Target, a nuclear transport factor 2 family protein from Ruegeria atlantica: MSDKDRMDALARQYLQAIESGDVSEMLNLFAEDATATSPISGKQPARDFYANVMKITHDRTTVHKNTFADTSGAPQMAVHFNYTRTIHDGHPETIECVDLFELSEDKSRFKSVRIIYDTAPVLVDFGEA

Starting binder, an 82-residue minibinder: MSREELIREVEEAIRKVEEEKAKLKEIAAVIVKMMRNREAISEELYRLLEEANRQALKQLFDAYYLEYDLREILRKLERGEL

The two are predicted to dock like this:
Amino acid sequence: MSDKDRMDALARQYLQAIESGDVSEMLNLFAEDATATSPISGKQPARDFYANVMKITHDRTTVHKNTFADTSGAPQMAVHFNYTRTIHDGHPETIECVDLFELSEDKSRFKSVRIIYDTAPVLVDFGEA
Amino acid sequence: MSREELIREVEEAIRKVEEEKAKLKEIAAVIVKMMRNREAISEELYRLLEEANRQALKQLFDAYYLEYDLREILRKLERGEL
């Protein structure tokens, strides 16, 4: 399987795991000690990050926009997508995400993710009156 | 402590988390309002507000996680699963 095919499959599987909200499905894509960094909660083990956000989000959909590889061939990729979800008792809201990943040496799993989106409008996602 | 007493204590904890969520939303709204007035504030002030906003939103997410866990505890107590 080419590196392109691996990255395309990982991007597809990542977005599917987001939509399902299945923490085990998500963590199967990550190395055991992988980390997730979000613009709000900072760096933490990926298992903790995804377990927590899946508790309070539902009705999750994604619209894939693009997948990017490192131009120097480093084991890195990025996924650009729109992510619509409802937080607890709020309304469906969309954030535009760019998730940056470090890959394992064999490019089969994520070692880390850095999640990037604009935090200023996120208060609306909690059902701000 | 009886099961009924435990239920009442968990319900009280949930009420306190709901109060905390409301206050955090108010705080975050003030910060965001200032950030949206971008042309009236210095770059330094904007960066400080941006960091304060992140901290407030982090606390708000954490309050929602805590509420979820408490409501799961309440549900299990009410069903006799604990």

The target site combines the loop carrying I40 and S41, helical stretches around I56 and L123 to F126, and strand residue I87 with neighboring H88. The binder meets it mainly through helix 2. Every structure and binding verdict here is predicted by modeling, not measured. Each step mutates the incumbent, the best binder so far.

## Step 1: position 68

Binder Y68, in helix 2, rests against target K55. Does Y to L at position 68 improve binding?

Prediction: No, it binds worse. The variant has no reliable pose. A broad ring may support the lysine's long chain better than leucine can.

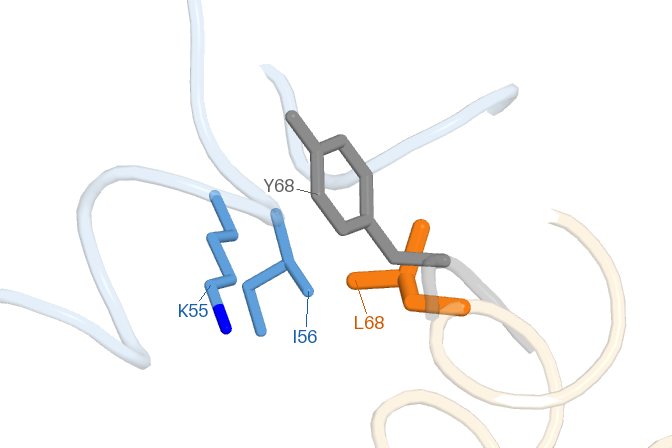
Y to L at position 68 near target K55 and I56, with old side chains gray, new ones orange and target residues blue. The close-ups each come from a single predicted structure, whose polar contacts are dashed; the text goes by what most predictions agree on, which may be fewer bonds.

## Step 2: position 25

Binder K25, in helix 1, hydrogen bonds to the backbone of target F126. Is K to A at position 25 worth pursuing?

Prediction: No, binding weakens. The placement becomes uncertain, plausibly because alanine cannot supply that bond.

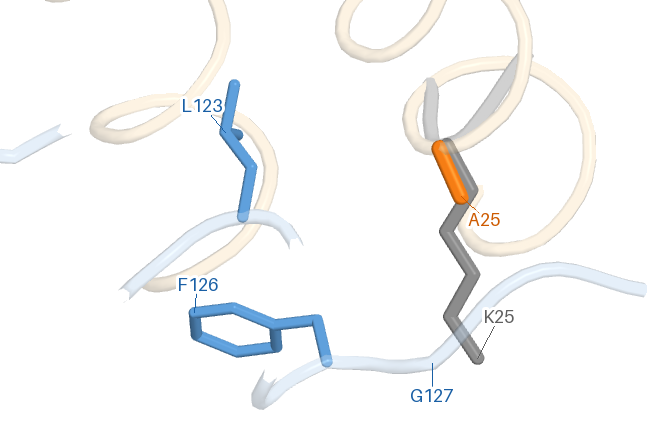
K to A at position 25, with target L123, F126 and G127.

## Step 3: positions 57 and 58

In helix 2, L57 touches target I40, V122 and L123, while K58 touches I40 and S41. Are L to F at position 57 and K to T at position 58 together beneficial, detrimental or neutral?

Prediction: Detrimental. No clear pose emerges. Phenylalanine may crowd the patch, or threonine may fall short of the loop.

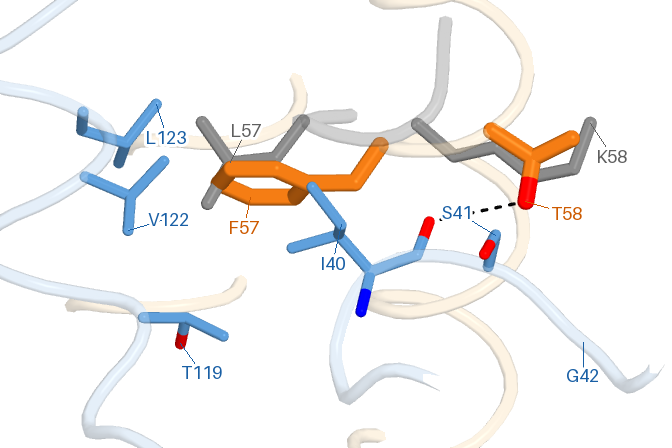
L to F at position 57 and K to T at position 58, near target I40, S41, V122 and L123.

## Step 4: positions 36 and 57

R36, in helix 1, has no consistent partner; L57 lies on target I40, V122 and L123. Can we order R to N at position 36 with L to F at position 57 without risking binding?

Prediction: No, binding likely drops sharply. The pose is unresolved. Phenylalanine again accompanies a loss, suggesting limited room, though it is never tested alone.

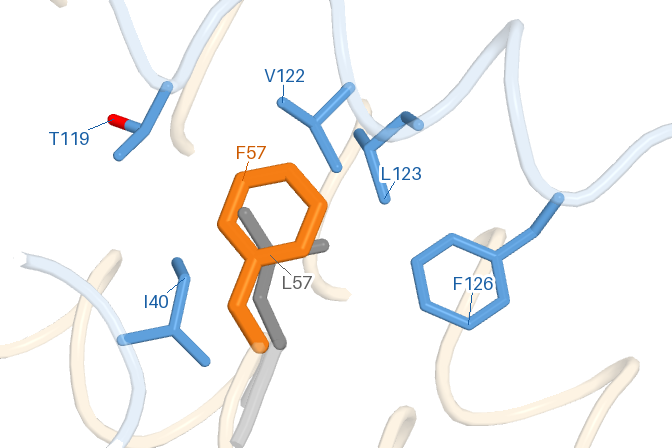
L to F at position 57, with target I40, V122, L123 and F126.

## Step 5: positions 61 and 64

In helix 2, F61 contacts target I40, I56, I87, V122 and F126; Y64 contacts I56, H88 and F126. Do F to S at position 61 and Y to Q at position 64 strengthen binding?

Prediction: No, it binds far worse. The model cannot place it convincingly. Replacing both rings with polar groups probably strips the interface's hydrophobic center.

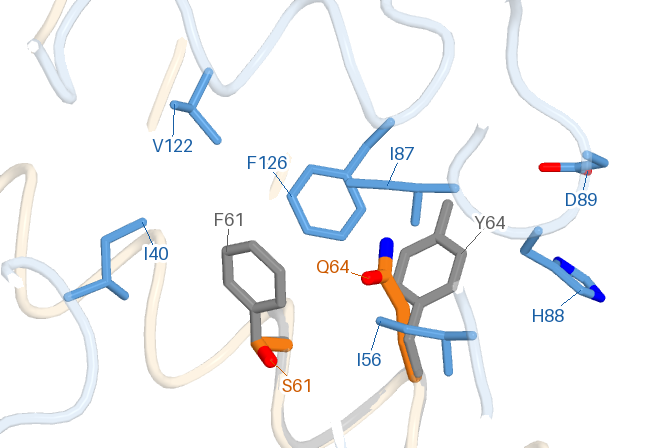
F to S at position 61 and Y to Q at position 64, overlaid on the earlier pose near target I40, I56, I87 and F126.

## Step 6: positions 60 and 61

L60 leans on target F126, beside F61 in its hydrophobic cluster. Is L to H at position 60 with F to W at position 61 worth pursuing?

Prediction: No, binding is much weaker. No dependable pose remains. Histidine may be too polar here, tryptophan too large, or both.

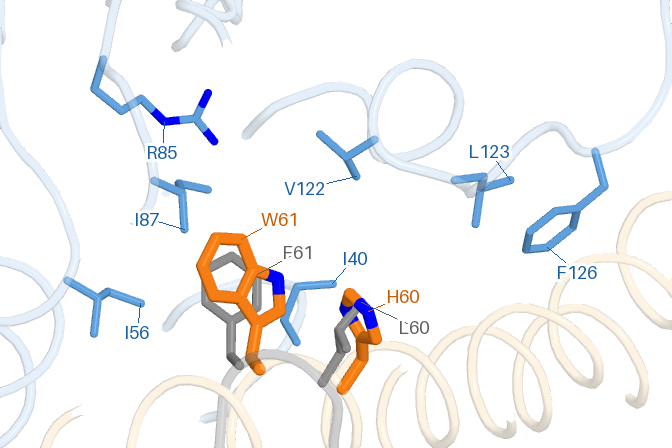
L to H at position 60 and F to W at position 61, near target I40, I56, I87 and F126.

## Step 7: positions 65 and 67

In helix 2, Y65 covers target N52, V53 and I56, and E67 grazes H88. Which label suits Y to K at position 65 with E to S at position 67?

Prediction: Strongly detrimental. The docking is uncertain. Losing tyrosine's broad surface is a plausible cause, but serine may contribute.

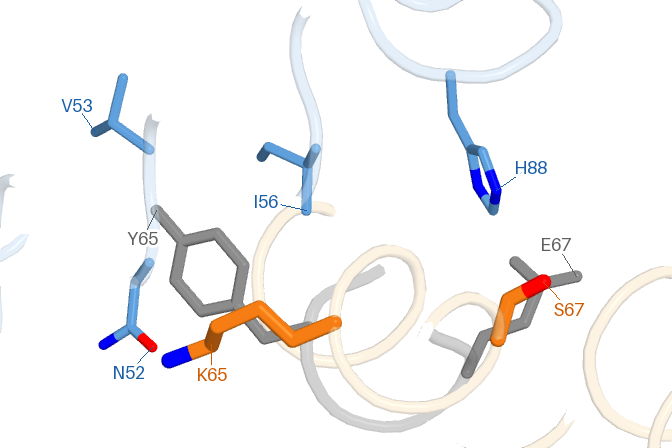
Y to K at position 65 and E to S at position 67, with target N52, V53, I56 and H88.

## Step 8: positions 54 and 68

R54, in helix 2, brushes target P39 and I40; Y68 rests on K55. Can we safely order R to K at position 54 with Y to P at position 68?

Prediction: No, binding likely drops. The pose is unreliable. Proline removes the ring and lacks the backbone NH a helix needs, making it the likelier cause.

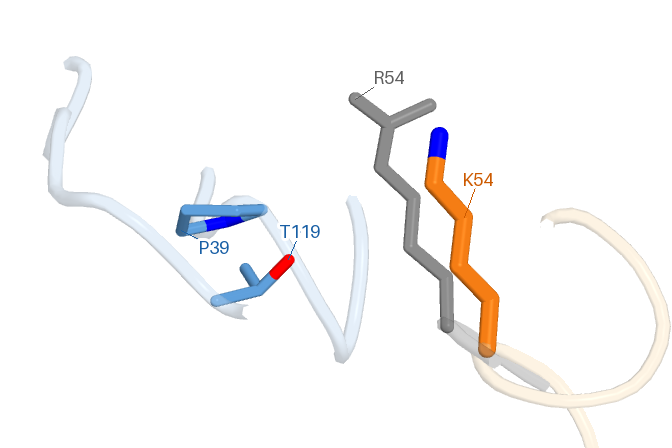
R to K at position 54, with target P39 and T119.

## Step 9: position 65

Y65 sits against target N52, V53 and I56. Does Y to F at position 65 help binding?

Prediction: No, it binds worse. No trustworthy pose results. Only the hydroxyl is removed, so it seems to matter, although the contacts do not show why.

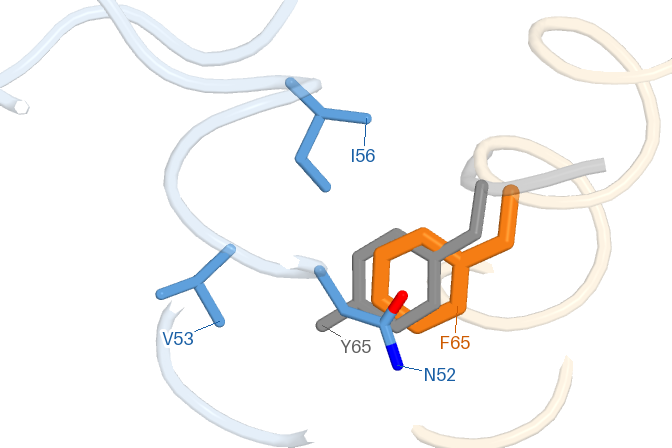
Y to F at position 65, with target N52, V53 and I56.

## Step 10: position 21

K21, in helix 1, only skims target H88. Is K to E at position 21 worth pursuing?

Prediction: Yes, it binds far better, and becomes the incumbent. E21 still only skims H88, but the pose shifts. Binder K25 trades its bond to target F126 for a salt bridge with D89, and binder E67 hydrogen bonds to H88. Binder A28 leaves target L123, and binder K58 leaves I40. Reversing the charge may favor this arrangement indirectly.

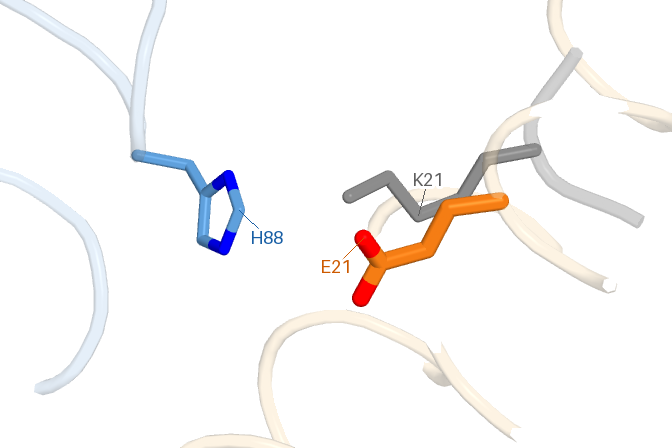
K to E at position 21, with target H88.

## Step 11: positions 36 and 53

R36 now forms a salt bridge with target E128, and N53, in helix 2, touches L123. How should we label R to K at position 36 with N to L at position 53?

Prediction: Beneficial, and both mutations carry forward. K36 preserves the bridge, while L53 reaches target L123 and F126. Leucine plausibly suits these nonpolar neighbors better, though the pair shares the credit.

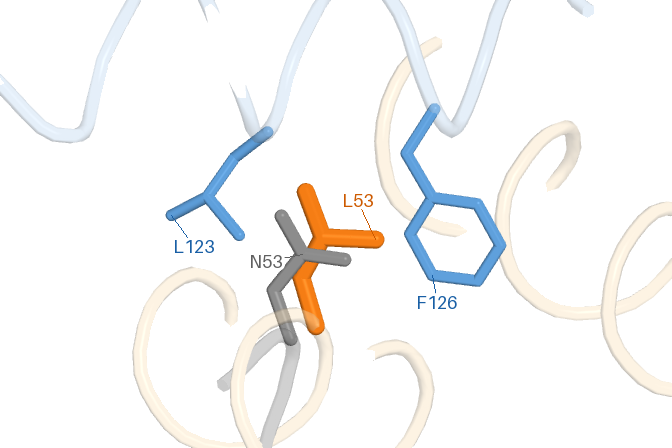
N to L at position 53, with target L123 and F126.

## Step 12: positions 58 and 65

K58 contacts target S41; Y65 contacts N52 and I56. Can we order K to M at position 58 with Y to F at position 65 without worry?

Prediction: No, binding likely falls. M58 adds target I40 and F65 keeps both partners, so contacts do not explain the decline. The missing hydroxyl is suspect, given step 9.

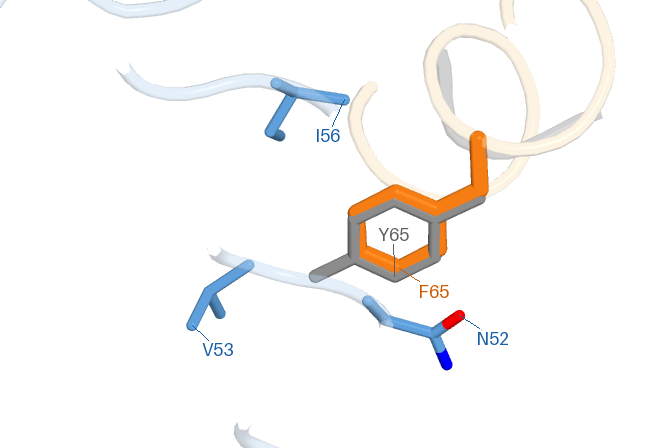
Y to F at position 65, with target N52, V53 and I56.

## Step 13: positions 54 and 64

R54 now lies against target I40 and hydrogen bonds to its backbone. Y64 touches I56, I87 and H88. Do R to V at position 54 and Y to H at position 64 improve binding?

Prediction: No, it binds much worse. Its placement is doubtful. Valine cannot make that bond, and histidine offers less nonpolar surface; either could be responsible.

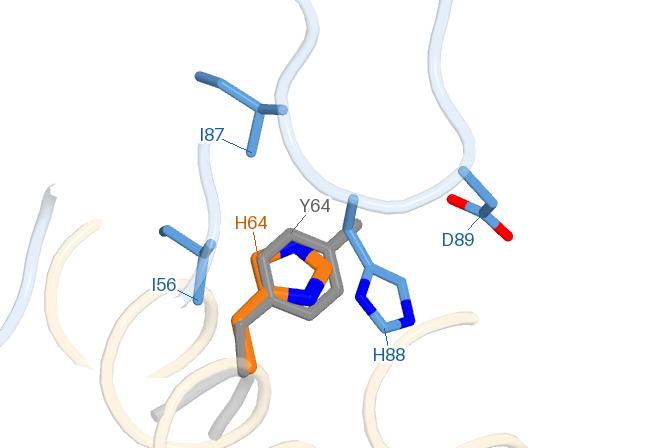
Y to H at position 64, with target I56, I87, H88 and D89.

## Step 14: positions 50 and 57

E50, in helix 2, grazes target L123; L57 contacts I40, L123 and F126. Is E to R at position 50 with L to V at position 57 worth pursuing?

Prediction: Yes, it binds better, and takes over as incumbent. R50 forms a salt bridge with target D118, hydrogen bonds to T119 and touches A120. V57 keeps all three partners. Binder A29 gains target G127, while binder V32 and L53 gain V124. Arginine's charge and reach probably help, and the smaller valine may allow closer seating, but neither is isolated.

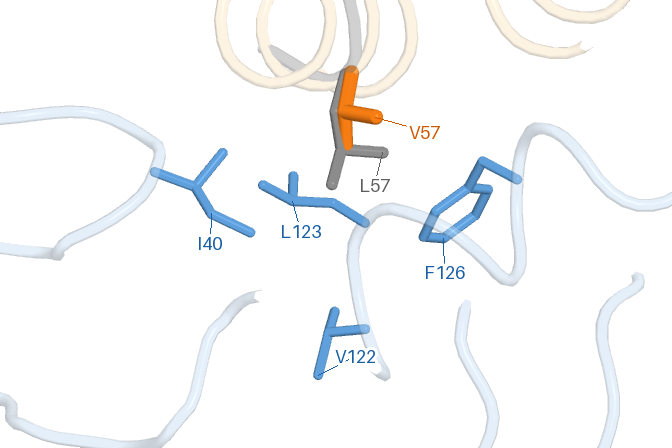
L to V at position 57, with target I40, V122, L123 and F126.

## Step 15: positions 29 and 64

A29, in helix 1, meets target G127; Y64 meets I56, I87 and H88. Are A to Y at position 29 and Y to R at position 64 beneficial, detrimental or neutral?

Prediction: Strongly detrimental. No convincing pose appears. Tyrosine may crowd G127, while arginine brings charge beside two isoleucines.

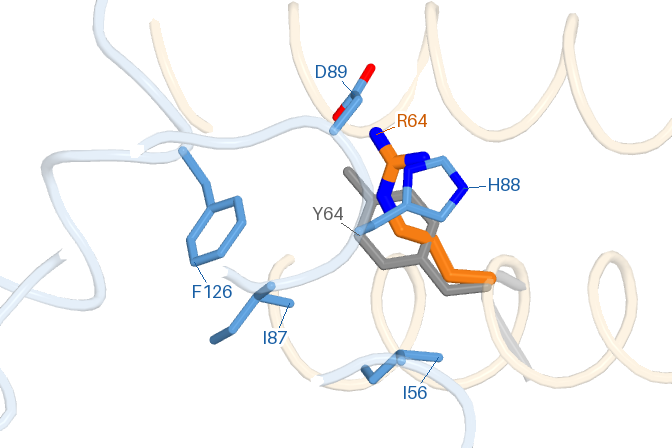
Y to R at position 64, overlaid on the earlier pose near target I56, I87 and H88.

## Step 16: positions 29 and 65

A29 touches target G127, and Y65 touches N52 and I56. Can we safely order A to R at position 29 with Y to N at position 65?

Prediction: No, binding likely drops. Both replacements keep the same partners, leaving the cause unclear. Asparagine may cover I56 less fully.

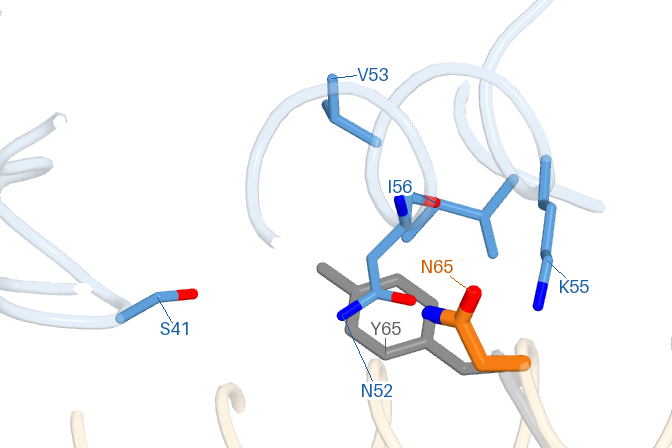
Y to N at position 65, near target N52, V53 and I56.

## Step 17: positions 21 and 58

E21 brushes target H88, and K58 rests on S41. Do E to D at position 21 and K to H at position 58 strengthen binding?

Prediction: No, it binds far worse. Neither replacement holds a consistent target contact. Both are shorter, so reach may matter, though such modest contacts hardly explain so large a loss.

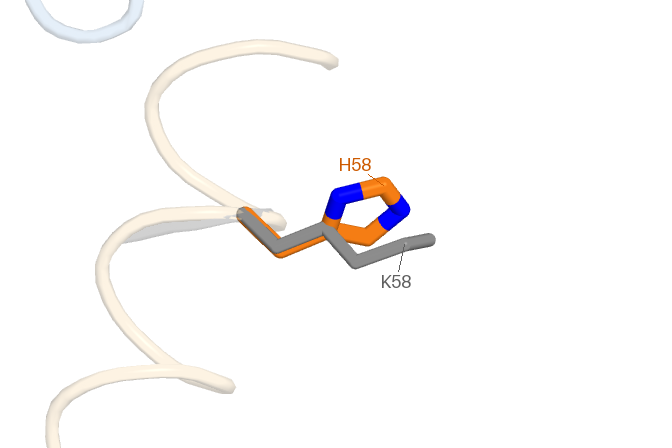
K to H at position 58, with the old binder overlaid on the new pose and no target residue close enough to draw.

## Step 18: positions 54 and 64

R54 bonds to the backbone of target I40; Y64 lies against I56, I87 and H88. Is R to E at position 54 with Y to Q at position 64 worth pursuing?

Prediction: No, binding is far weaker. The pose is unsettled. Glutamate cannot donate arginine's hydrogen bond and glutamine lacks the ring, so both may contribute.

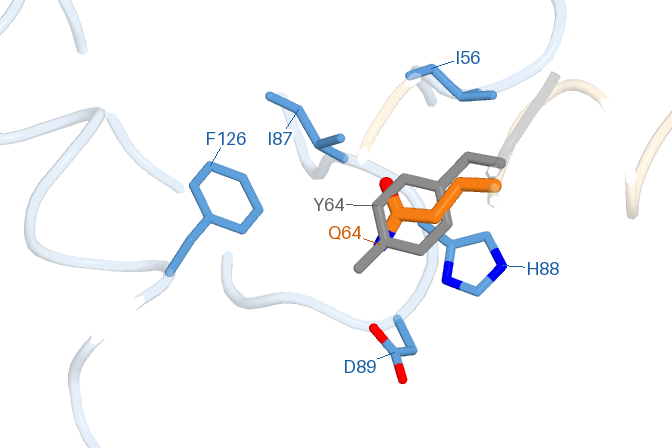
Y to Q at position 64, overlaid on the earlier pose near target I56, I87 and H88.

## Step 19: positions 67 and 68

E67 hydrogen bonds to target H88, and Y68 supports K55. Which label fits E to H at position 67 with Y to E at position 68?

Prediction: Detrimental. H67 touches H88 without the hydrogen bond, and E68 touches K55 without forming a salt bridge. Losing the bond or the ring could account for it.

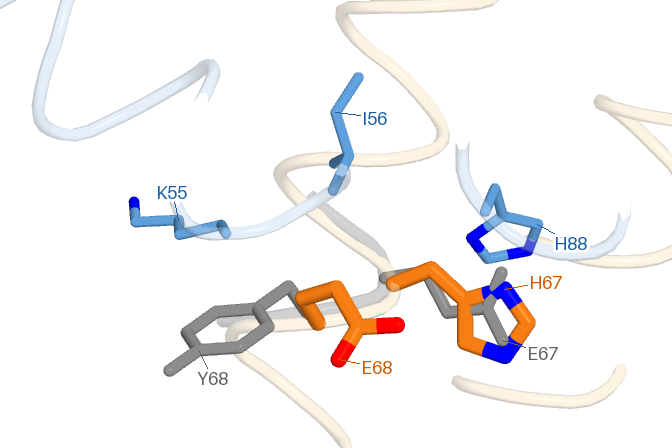
E to H at position 67 and Y to E at position 68, with target K55, I56 and H88.

## What the target wants

The best design comes from step 14, carrying E21, K36, R50, L53 and V57, and is predicted to bind far better than the start, with a confidently modeled interface.

Final binder: MSREELIREVEEAIRKVEEEEAKLKEIAAVIVKMMKNREAISEELYRLLREALRQAVKQLFDAYYLEYDLREILRKLERGEL

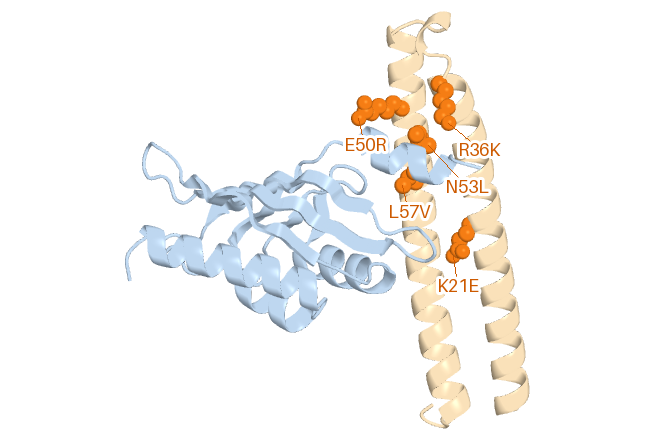
The final complex, target pale blue and binder pale orange, with side chains that differ from the start as orange spheres.

The predictions favor a hydrophobic center on binder helix 2. F61 and Y64 cover target I56 and I87, while L53, V57 and L60 supply aliphatic chains for the L123 to F126 stretch. Tyrosines at binder positions 65 and 68 suit target N52, I56 and K55. On helix 1, binder A29 and V32 fit against target G127.

Around that center, the models favor complementary charges: binder K25, K36, R50 and D69 pair with target D89, E128, D118 and K55, respectively. Binder R54 and E67 add hydrogen bonds to target I40 and H88. Glutamate at binder position 21 is favored despite little direct contact.

The predictions discourage replacing the four interface rings, adding bulk at binder positions 29 or 57, and giving up K25, R54 or K58. Most of these warnings come from paired mutations; only those for binder positions 25, 65 and 68 rest on single changes.